The target is a Fur family transcriptional regulator (ferric uptake regulator) from Cohnella.

Target sequence: MTTFDDQLIKINKQLLSKGYKLTSQREATVRVLLEYEQDHLSAEEVFMLVREVHPDIGLATVYRTLELLAELHIVEKMNFGDGVARFDLRSDESAHMHHHLICTVCGRLKEIKEDWLGELEQRLAREYGFQVTDHRLEFTGTYANCGREGCKKASKAVS

Starting binder: SRRRGRAGRAFARRVIRDAVRLARRSMRPGTLEEITRSLRRRLGFSFADVFRLLDYDLGLSPRNAQRVRDVIRRLQ

In silico complex, binder last:
């Protein structure tokens, strides 16, 4: 899925296969997730963006749509220690979790696409006979430049 | 809009996180009123949106849901 419209068509097919329609409000929610895929949006951020094209939408509708998409495995719901869940579209070609950093002050999230734990997993197999089938590693903390000019621009400059 | 920028999203996350954290510590009417005013003023939430956010993030009991509804009614 290399284009925006192709991804929408695929998601529509996934919904239809489970007996659901891509209503106008569901489509708006999906379009926000596609447009802001690198931002790892919370449900409330999705809501504020969807409101710009659907001013009458309520937060309840956005929650229901995101929970449906998560139930159908179209999105991944991620719960971090900052108390705010995030939603990312799932990749069919990669079903495993990546490492994450999250700032407890400003909420900036950085996905680390490297598997830093590969050697550790090999050691667990050798030393304990334990085969790791999946892992998830999340770090919470603060960026050194949180609250500075760089923090305001951090989605591109620091991430 | 300002909310679409990354800085605006970071601000919104903080406002929501603070509201949820405060509500977890206290369901007193004065506290719920402060939370409601903050979410409405800073993020433009409707009263229904405020209720839904608290219910979703906290899992409100029937008693606490009524407390939130009572506060919202007084502010309307």
């Amino acid at each position: 899925m290399t284009t925006f419209d192709d991804q929408l068509i695929k998601i529509n097919k996934q919904l239809l296969s489970k007996g659901y329609k891509l209503t106008s409000q569901r489509e708006a929610t999906v379009r926000v997730l596609l447009e802001y895929e690198q931002d790892h949006l919370s449900a409330e951020e999705v809501f504020m963006l969807v409101r710009e094209v659907h001013p009458d939408i309520g937060l309840a509708t956005v929650y229901r749509t995101l929970e449906l998409l998560a139930e159908l495995h179209i999105v991944e719901k991620m719960n971090f220690g900052d108390g705010v869940a995030r939603f990312d579209l799932r990749s069919d070609e990669s079903a495993h979790m990546h490492h994450h950093l999250i700032c407890t002050v400003c909420g900036r999230l950085k996905e680390i696409k490297e598997d830093w734990l590969g050697e550790l997993e090999q050691r667990l197999a050798r030393e304990y006979g334990f085969q790791v089938t999946d892992h998830r590693l999340e770090f919470t903390g603060t960026y050194a430049n949180c609250g500075r000019e760089g923090c305001k621009k951090a989605s591109k400059a620091v991430s | 809009s300002r909310r679409r920028g990354r800085a605006g999203r970071a601000f919104a996350r903080r406002v929501i996180r603070d509201a949820v954290r405060l509500a977890r510590r206290s369901m007193r009417p004065g506290t719920l009123e402060e939370i409601t005013r903050s979410l409405r003023r800073r993020l433009g939430f409707s009263f229904a949106d405020v209720f839904r956010l608290l219910d979703y993030d906290l899992g409100l009991s029937p008693r606490n849901a009524q407390r939130v509804r009572d506060v919202i009614r007084r502010l309307q």

All structures and binding effects here are computed estimates, presumably reasonable but never measured.

## Step 1: A7E + A10L + L53W

The binder with A7E + A10L + L53W is predicted to be a far weaker hit than the start, which remains the working design. Binder A7 and A10 have no steady contacts, while L53 in helix 3 rests against target E44 and L59. The variant has no reliable placement. Tryptophan may be too bulky there, but the three edits cannot be separated.

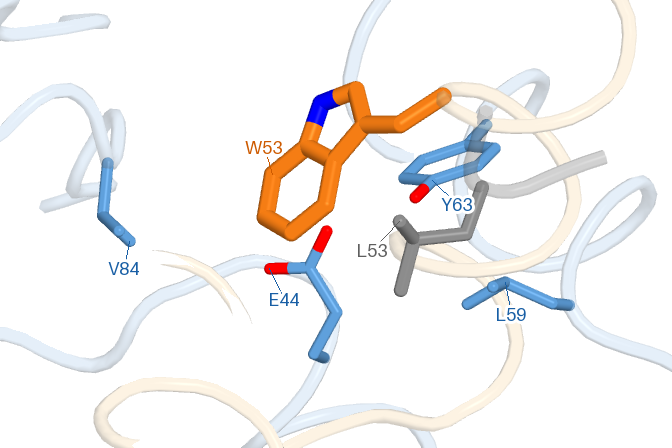
L53W overlaid on the earlier pose, with the old side chain gray, the new one orange and target E44, L59, Y63 and V84 blue. Only one of the repeated predictions is pictured each time, with dashes for its possible hydrogen bonds; only those that persist from model to model count as bonds in the text.

## Step 2: L43A

With L43A, predicted binding comes out far weaker than for the working design. Binder L43 in helix 2 lies against target M48 and hydrogen-bonds through its backbone to target R51. Alanine could make that bond too, so the loss of a credible complex probably reflects missing hydrophobic bulk, at the interface or within the binder.

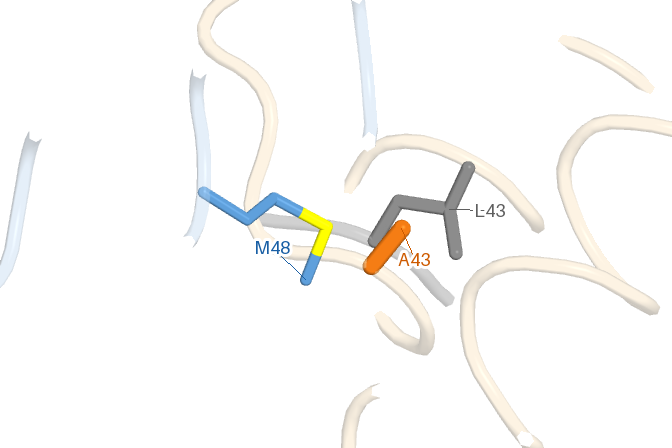
L43A beside target M48.

## Step 3: F45L

The verdict on F45L is reduced binding in the prediction. Both side chains reach from the binder's loop to target F47 and M48, but the smaller leucine presumably covers them less well than an aromatic ring. Binder R4 also loses its salt bridge to target E52.

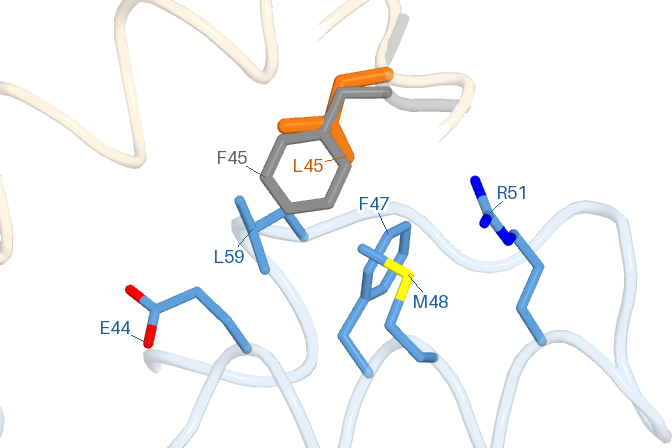
F45L beside target F47 and M48.

## Step 4: R6T + D49M + Y56W

Here R6T + D49M + Y56W sharply lowers predicted binding. Originally, binder R6 pairs with target D39, D49 hydrogen-bonds to the backbone of target L59, and Y56 hydrogen-bonds to target E67 and K77. All three polar groups are replaced and no dependable pose remains, so any of the edits could be responsible.

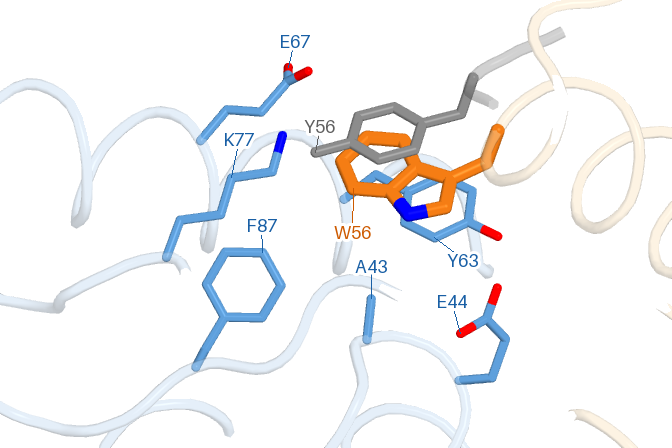
Y56W near target Y63, E67 and K77.

## Step 5: A10Y + D49I + L53V

A10Y + D49I + L53V gives a much weaker predicted hit than the working design. Isoleucine cannot copy the aspartate's hydrogen bond to target L59, valine has less reach toward target E44 and L59, and tyrosine enlarges a position with no steady contact. The variant does not dock convincingly, leaving the cause open.

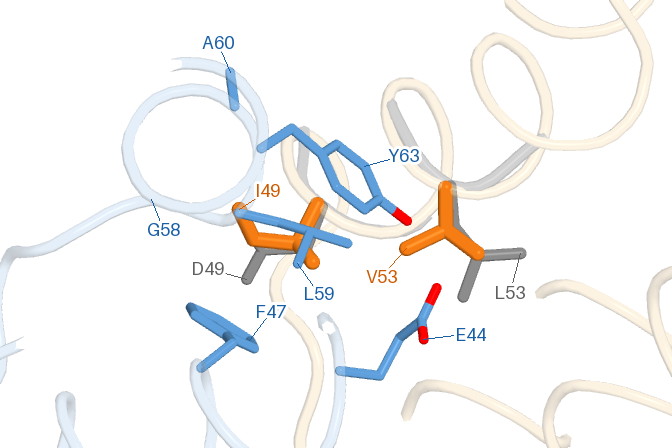
D49I + L53V overlaid on the earlier pose, near target E44, F47 and L59.

## Step 6: G44S

With G44S, computed binding comes out far weaker. Binder G44 sits in the loop after helix 2, its backbone bonded to target R51. Serine keeps those backbone atoms, so the contacts do not explain why the variant lacks a trustworthy pose.

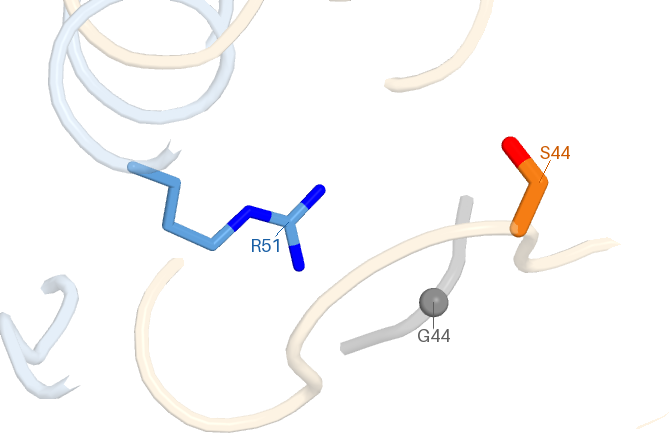
G44S overlaid on the earlier pose, beside target R51.

## Step 7: R4E + R13K + G44S

The predicted verdict on R4E + R13K + G44S is greatly reduced binding. Binder R4 forms salt bridges with target E35 and E52, which would likely repel a glutamate, while R13K keeps the positive charge facing target E45. No clear binding mode emerges, but G44S does that alone, so this says little about the other two.

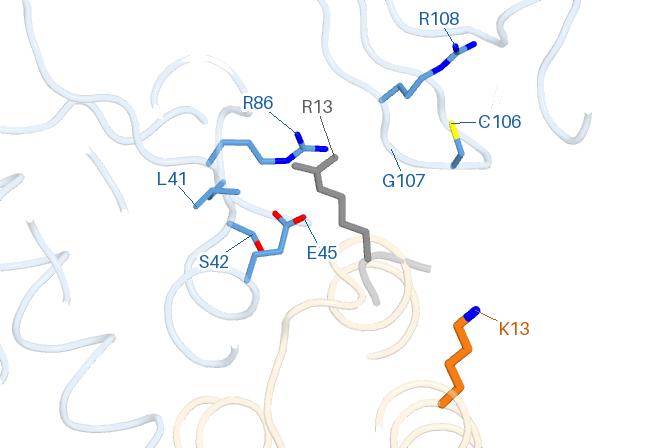
R13K overlaid on the earlier pose, near target E45 and R86.

## Step 8: D49W

Here D49W lowers modelled binding by a wide margin. Binder D49 in helix 3 touches target F47 and L59 and bonds to the latter's backbone. Tryptophan yields no reliable complex, suggesting that a large ring is a poor substitute for a hydrogen-bond acceptor, despite the hydrophobic neighbours.

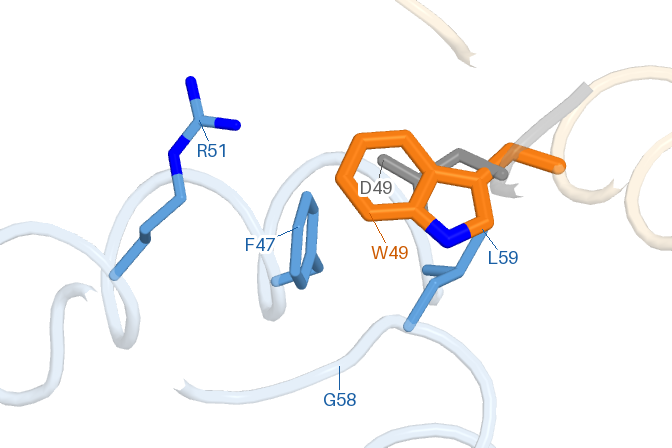
D49W near target F47, R51 and L59.

## Step 9: A12P + L43I + D49M

The binder with A12P + L43I + D49M is expected to be a far weaker hit. Binder A12 and L43 both touch target M48. Proline may disrupt helix 1, isoleucine changes the packing shape, and methionine removes the carboxylate beside target L59. Without a settled pose, none can be singled out.

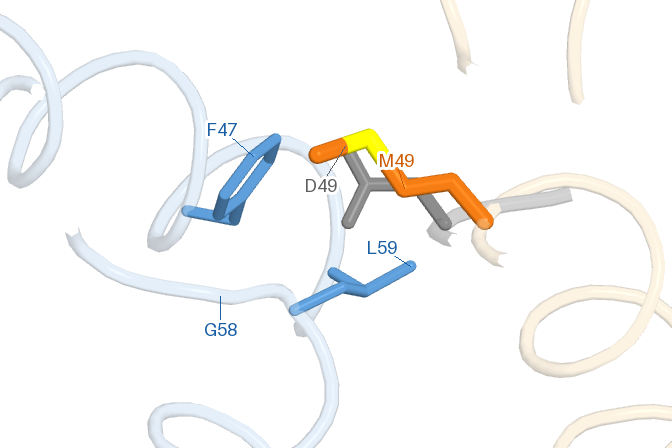
D49M near target F47, G58 and L59.

## Step 10: D49E

With D49E, predicted binding comes out stronger than for the working design, and the edit is carried forward. Glutamate still lies against target F47 and L59, but trades the hydrogen bond to L59 for a salt bridge with target R51. Its extra methylene plausibly brings the charge within reach.

Other contacts move too. Binder V20 and R24 now meet target V84 and G83, respectively, while binder R6, G44 and R52 let go of target D39, R51 and Y63. The gain may therefore involve more than one bridge.

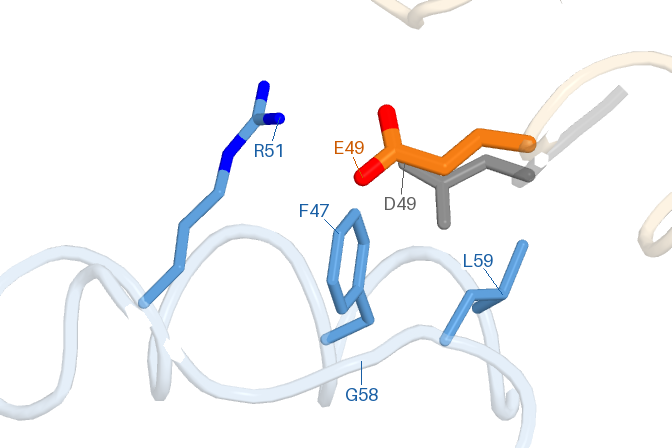
D49E near target F47, R51 and L59.

## Step 11: R4L

The verdict on R4L is essentially unchanged predicted binding, so the working design keeps R4. Leucine gives up salt bridges to target E35 and E52 and a hydrogen bond to target Y36. Instead it lies against target M48 and L49, with a backbone bond to E52. Hydrophobic contact seems to offset the lost polar ones.

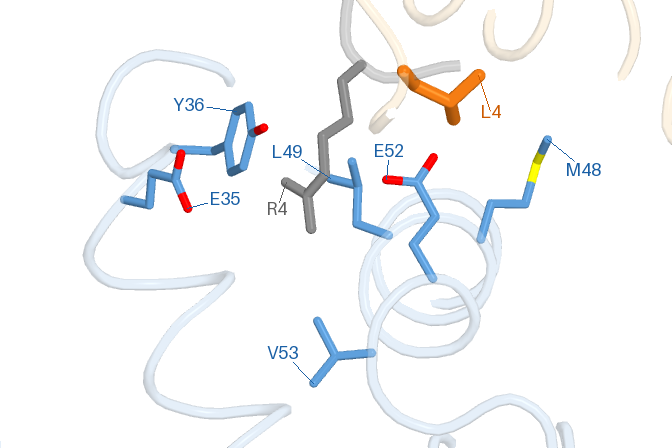
R4L near target E35, M48, L49 and E52.

## Step 12: R9A + R17V + L43F

Here R9A + R17V + L43F strongly lowers computed binding. Binder R9 leans on target Y36 and pairs with target D39, whereas alanine only grazes target L41 and E45. Binder V17 keeps target D82 and adds V84, and binder F43 retains the leucine's contacts. That makes R9A the likeliest culprit, though it is not tested alone.

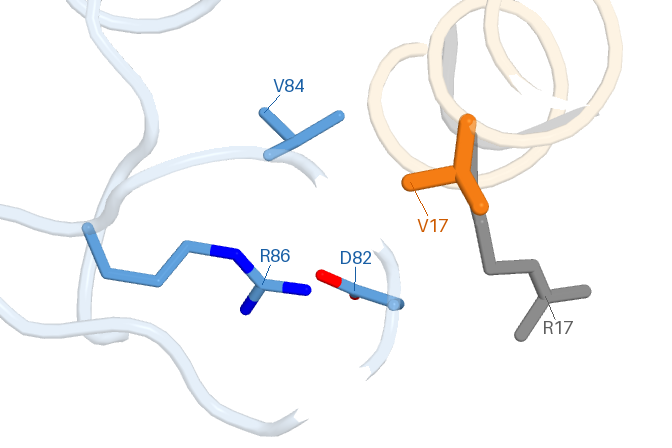
R17V near target D82, V84 and R86.

## Step 13: R13L

R13L makes a far weaker predicted hit than the working design. From helix 1, binder R13 forms a salt bridge with target E45 and hydrogen bonds to the backbone of target D39 and H40. Leucine can supply none of these, and the pose becomes uncertain. Those bonds apparently outweigh the cost of sitting near the positive target R86.

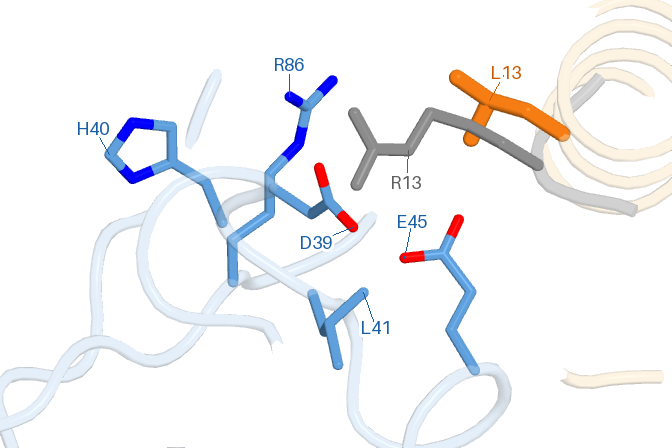
R13L overlaid on the earlier pose, near target D39, H40, E45 and R86.

## Step 14: R4L + R52A + D57R

With R4L + R52A + D57R, modelled binding comes out stronger, and all three join D49E in the working design. Binder D57 holds a negative charge close to target E44; arginine turns that into a salt bridge and also touches target V84. Binder R52 contacts only target A60, while the small alanine fits against target L59, A60 and Y63. Binder L4 meets target M48 and bonds through its backbone to target E52.

The pose shifts, restoring the links from binder R6 to target D39 and from binder G44 to target R51, while binder R13 loses its bonds to the target backbone. The charge reversal is an attractive explanation, and R4L alone is neutral, but neither helix 3 edit is isolated.

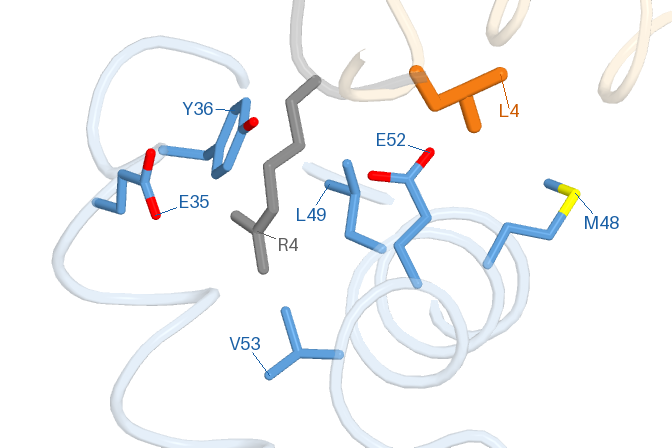
R4L near target M48, L49 and E52.

## Step 15: A7H + E49Q + R57K

The computed verdict on A7H + E49Q + R57K is much reduced binding. Histidine loses the alanine's faint touch on target V158. Glutamine stays against target F47 and L59 and adds a bond to the backbone of target I57, while lysine keeps the bridge to target E44 but misses V84. Binder A52 and L53 also lose target Y63 and E44, respectively.

Looser helix 3 packing may be the cause. Binder E49 no longer bridges to target R51 in the working design, so losing that bridge cannot explain it.

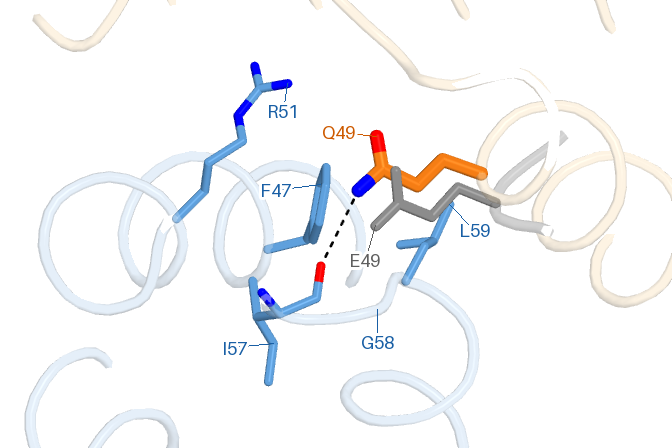
E49Q near target F47, I57 and L59.

## Step 16: G44Y

Here G44Y keeps predicted binding about steady and is not carried forward. The backbone bond to target R51 survives, the ring adds no contact, and binder A52 loses target Y63. Glycine is evidently not essential in this background, which leaves the serine result in the starting design unexplained.

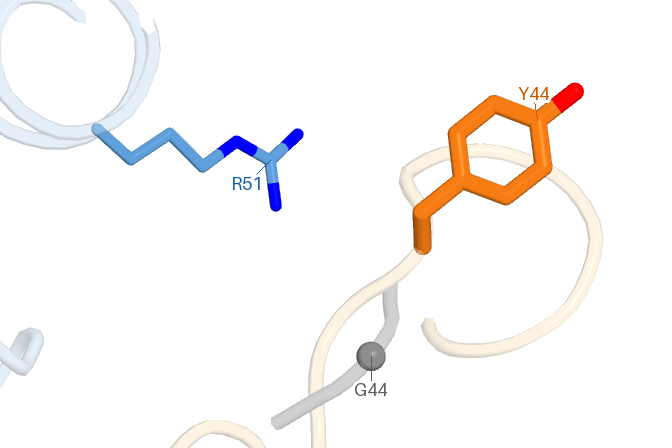
G44Y beside target R51.

## Step 17: P29R + A52R + L53Y

The binder with P29R + A52R + L53Y is modelled as a much weaker hit than the working design. Binder position 29 has no steady contact either way, and tyrosine touches target E44 as leucine does. Arginine at 52 keeps target A60 but loses L59 and Y63. Added bulk may stop helix 3 from seating closely, although an effect of P29R on the fold is also possible.

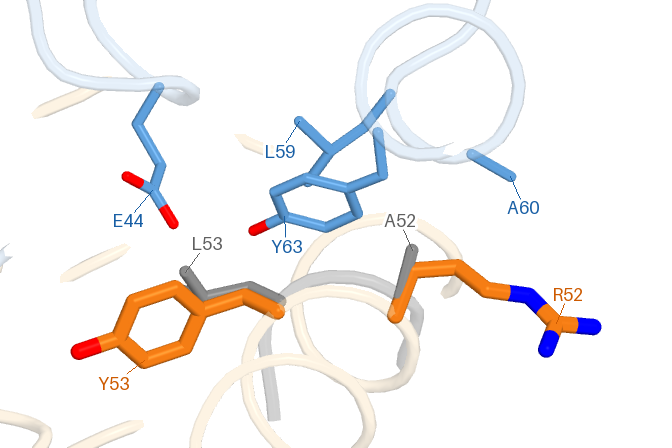
A52R + L53Y near target E44, L59, A60 and Y63.

## Step 18: A12V + R13P + L53H

With A12V + R13P + L53H, expected binding comes out weaker. Valine adds contact with target E45, and histidine hydrogen-bonds to target E44 and Y63. Proline touches target E45, V84 and R86, but forfeits the salt bridge to E45 and may strain helix 1. The pose shifts, taking binder F45 off target M48, and the new contacts apparently fail to cover the losses.

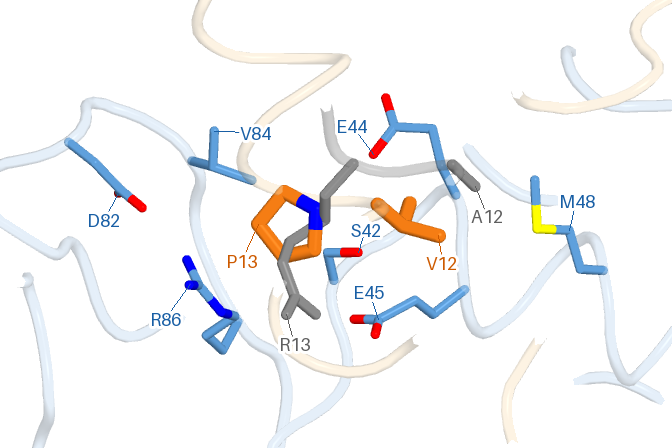
A12V + R13P near target E45, M48, V84 and R86.

## Step 19: R63E

The verdict on R63E is roughly unchanged predicted binding, and the working design stays as it is. Neither residue at this helix 4 position makes steady contact with the target, which probably explains why a full charge reversal matters so little.

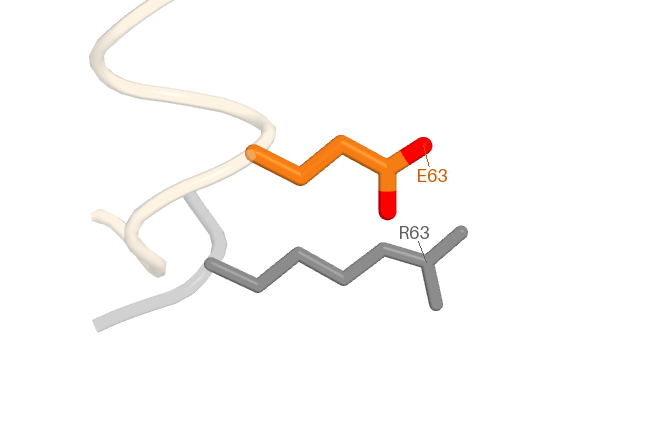
R63E, with no target residue close enough to draw.

## The final design and what the predictions favor

The best design is the one from step 14, carrying R4L + D49E + R52A + D57R. It is predicted to bind far better than the start, with a confidently modelled interface.

Final binder: SRRLGRAGRAFARRVIRDAVRLARRSMRPGTLEEITRSLRRRLGFSFAEVFALLDYRLGLSPRNAQRVRDVIRRLQ

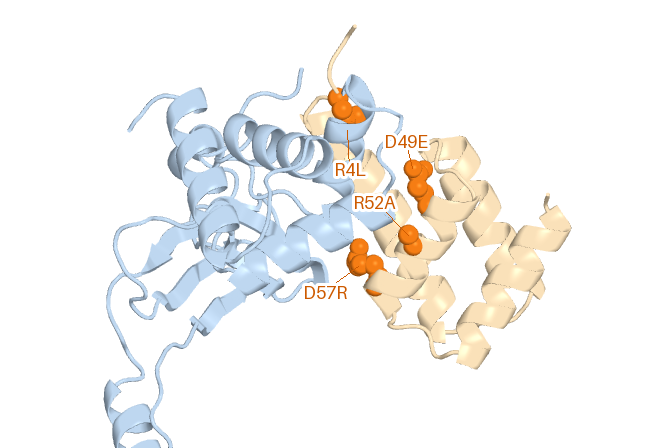
The final complex, with the target pale blue, the binder pale orange and side chains that differ from the start as orange spheres.

The predictions favor positive side chains facing the target's acidic residues: binder R6 and R9 at target D39, R13 at target E45, and R57 at target E44. Of these, only R13 is supported by a single edit. Beside them, the target's F47, M48 and L59 offer a hydrophobic surface, where the binder does better with phenylalanine than leucine at 45, with leucine than alanine at 43, and with glutamate than aspartate at 49. The backbone of binder positions 43 and 44 holds target R51, and position 4 accepts arginine or leucine.

Along helix 3, the favored combination is a small residue at 52, leucine at 53 and tyrosine at 56, reaching target Y63 and E67. The predictions argue against hydrophobic replacements at 13 or 49 and, in the starting background, serine at 44. More tentatively, since the evidence comes from combined edits, they disfavor an acid at 57, trimming R9, rings at 53 and prolines in helix 1.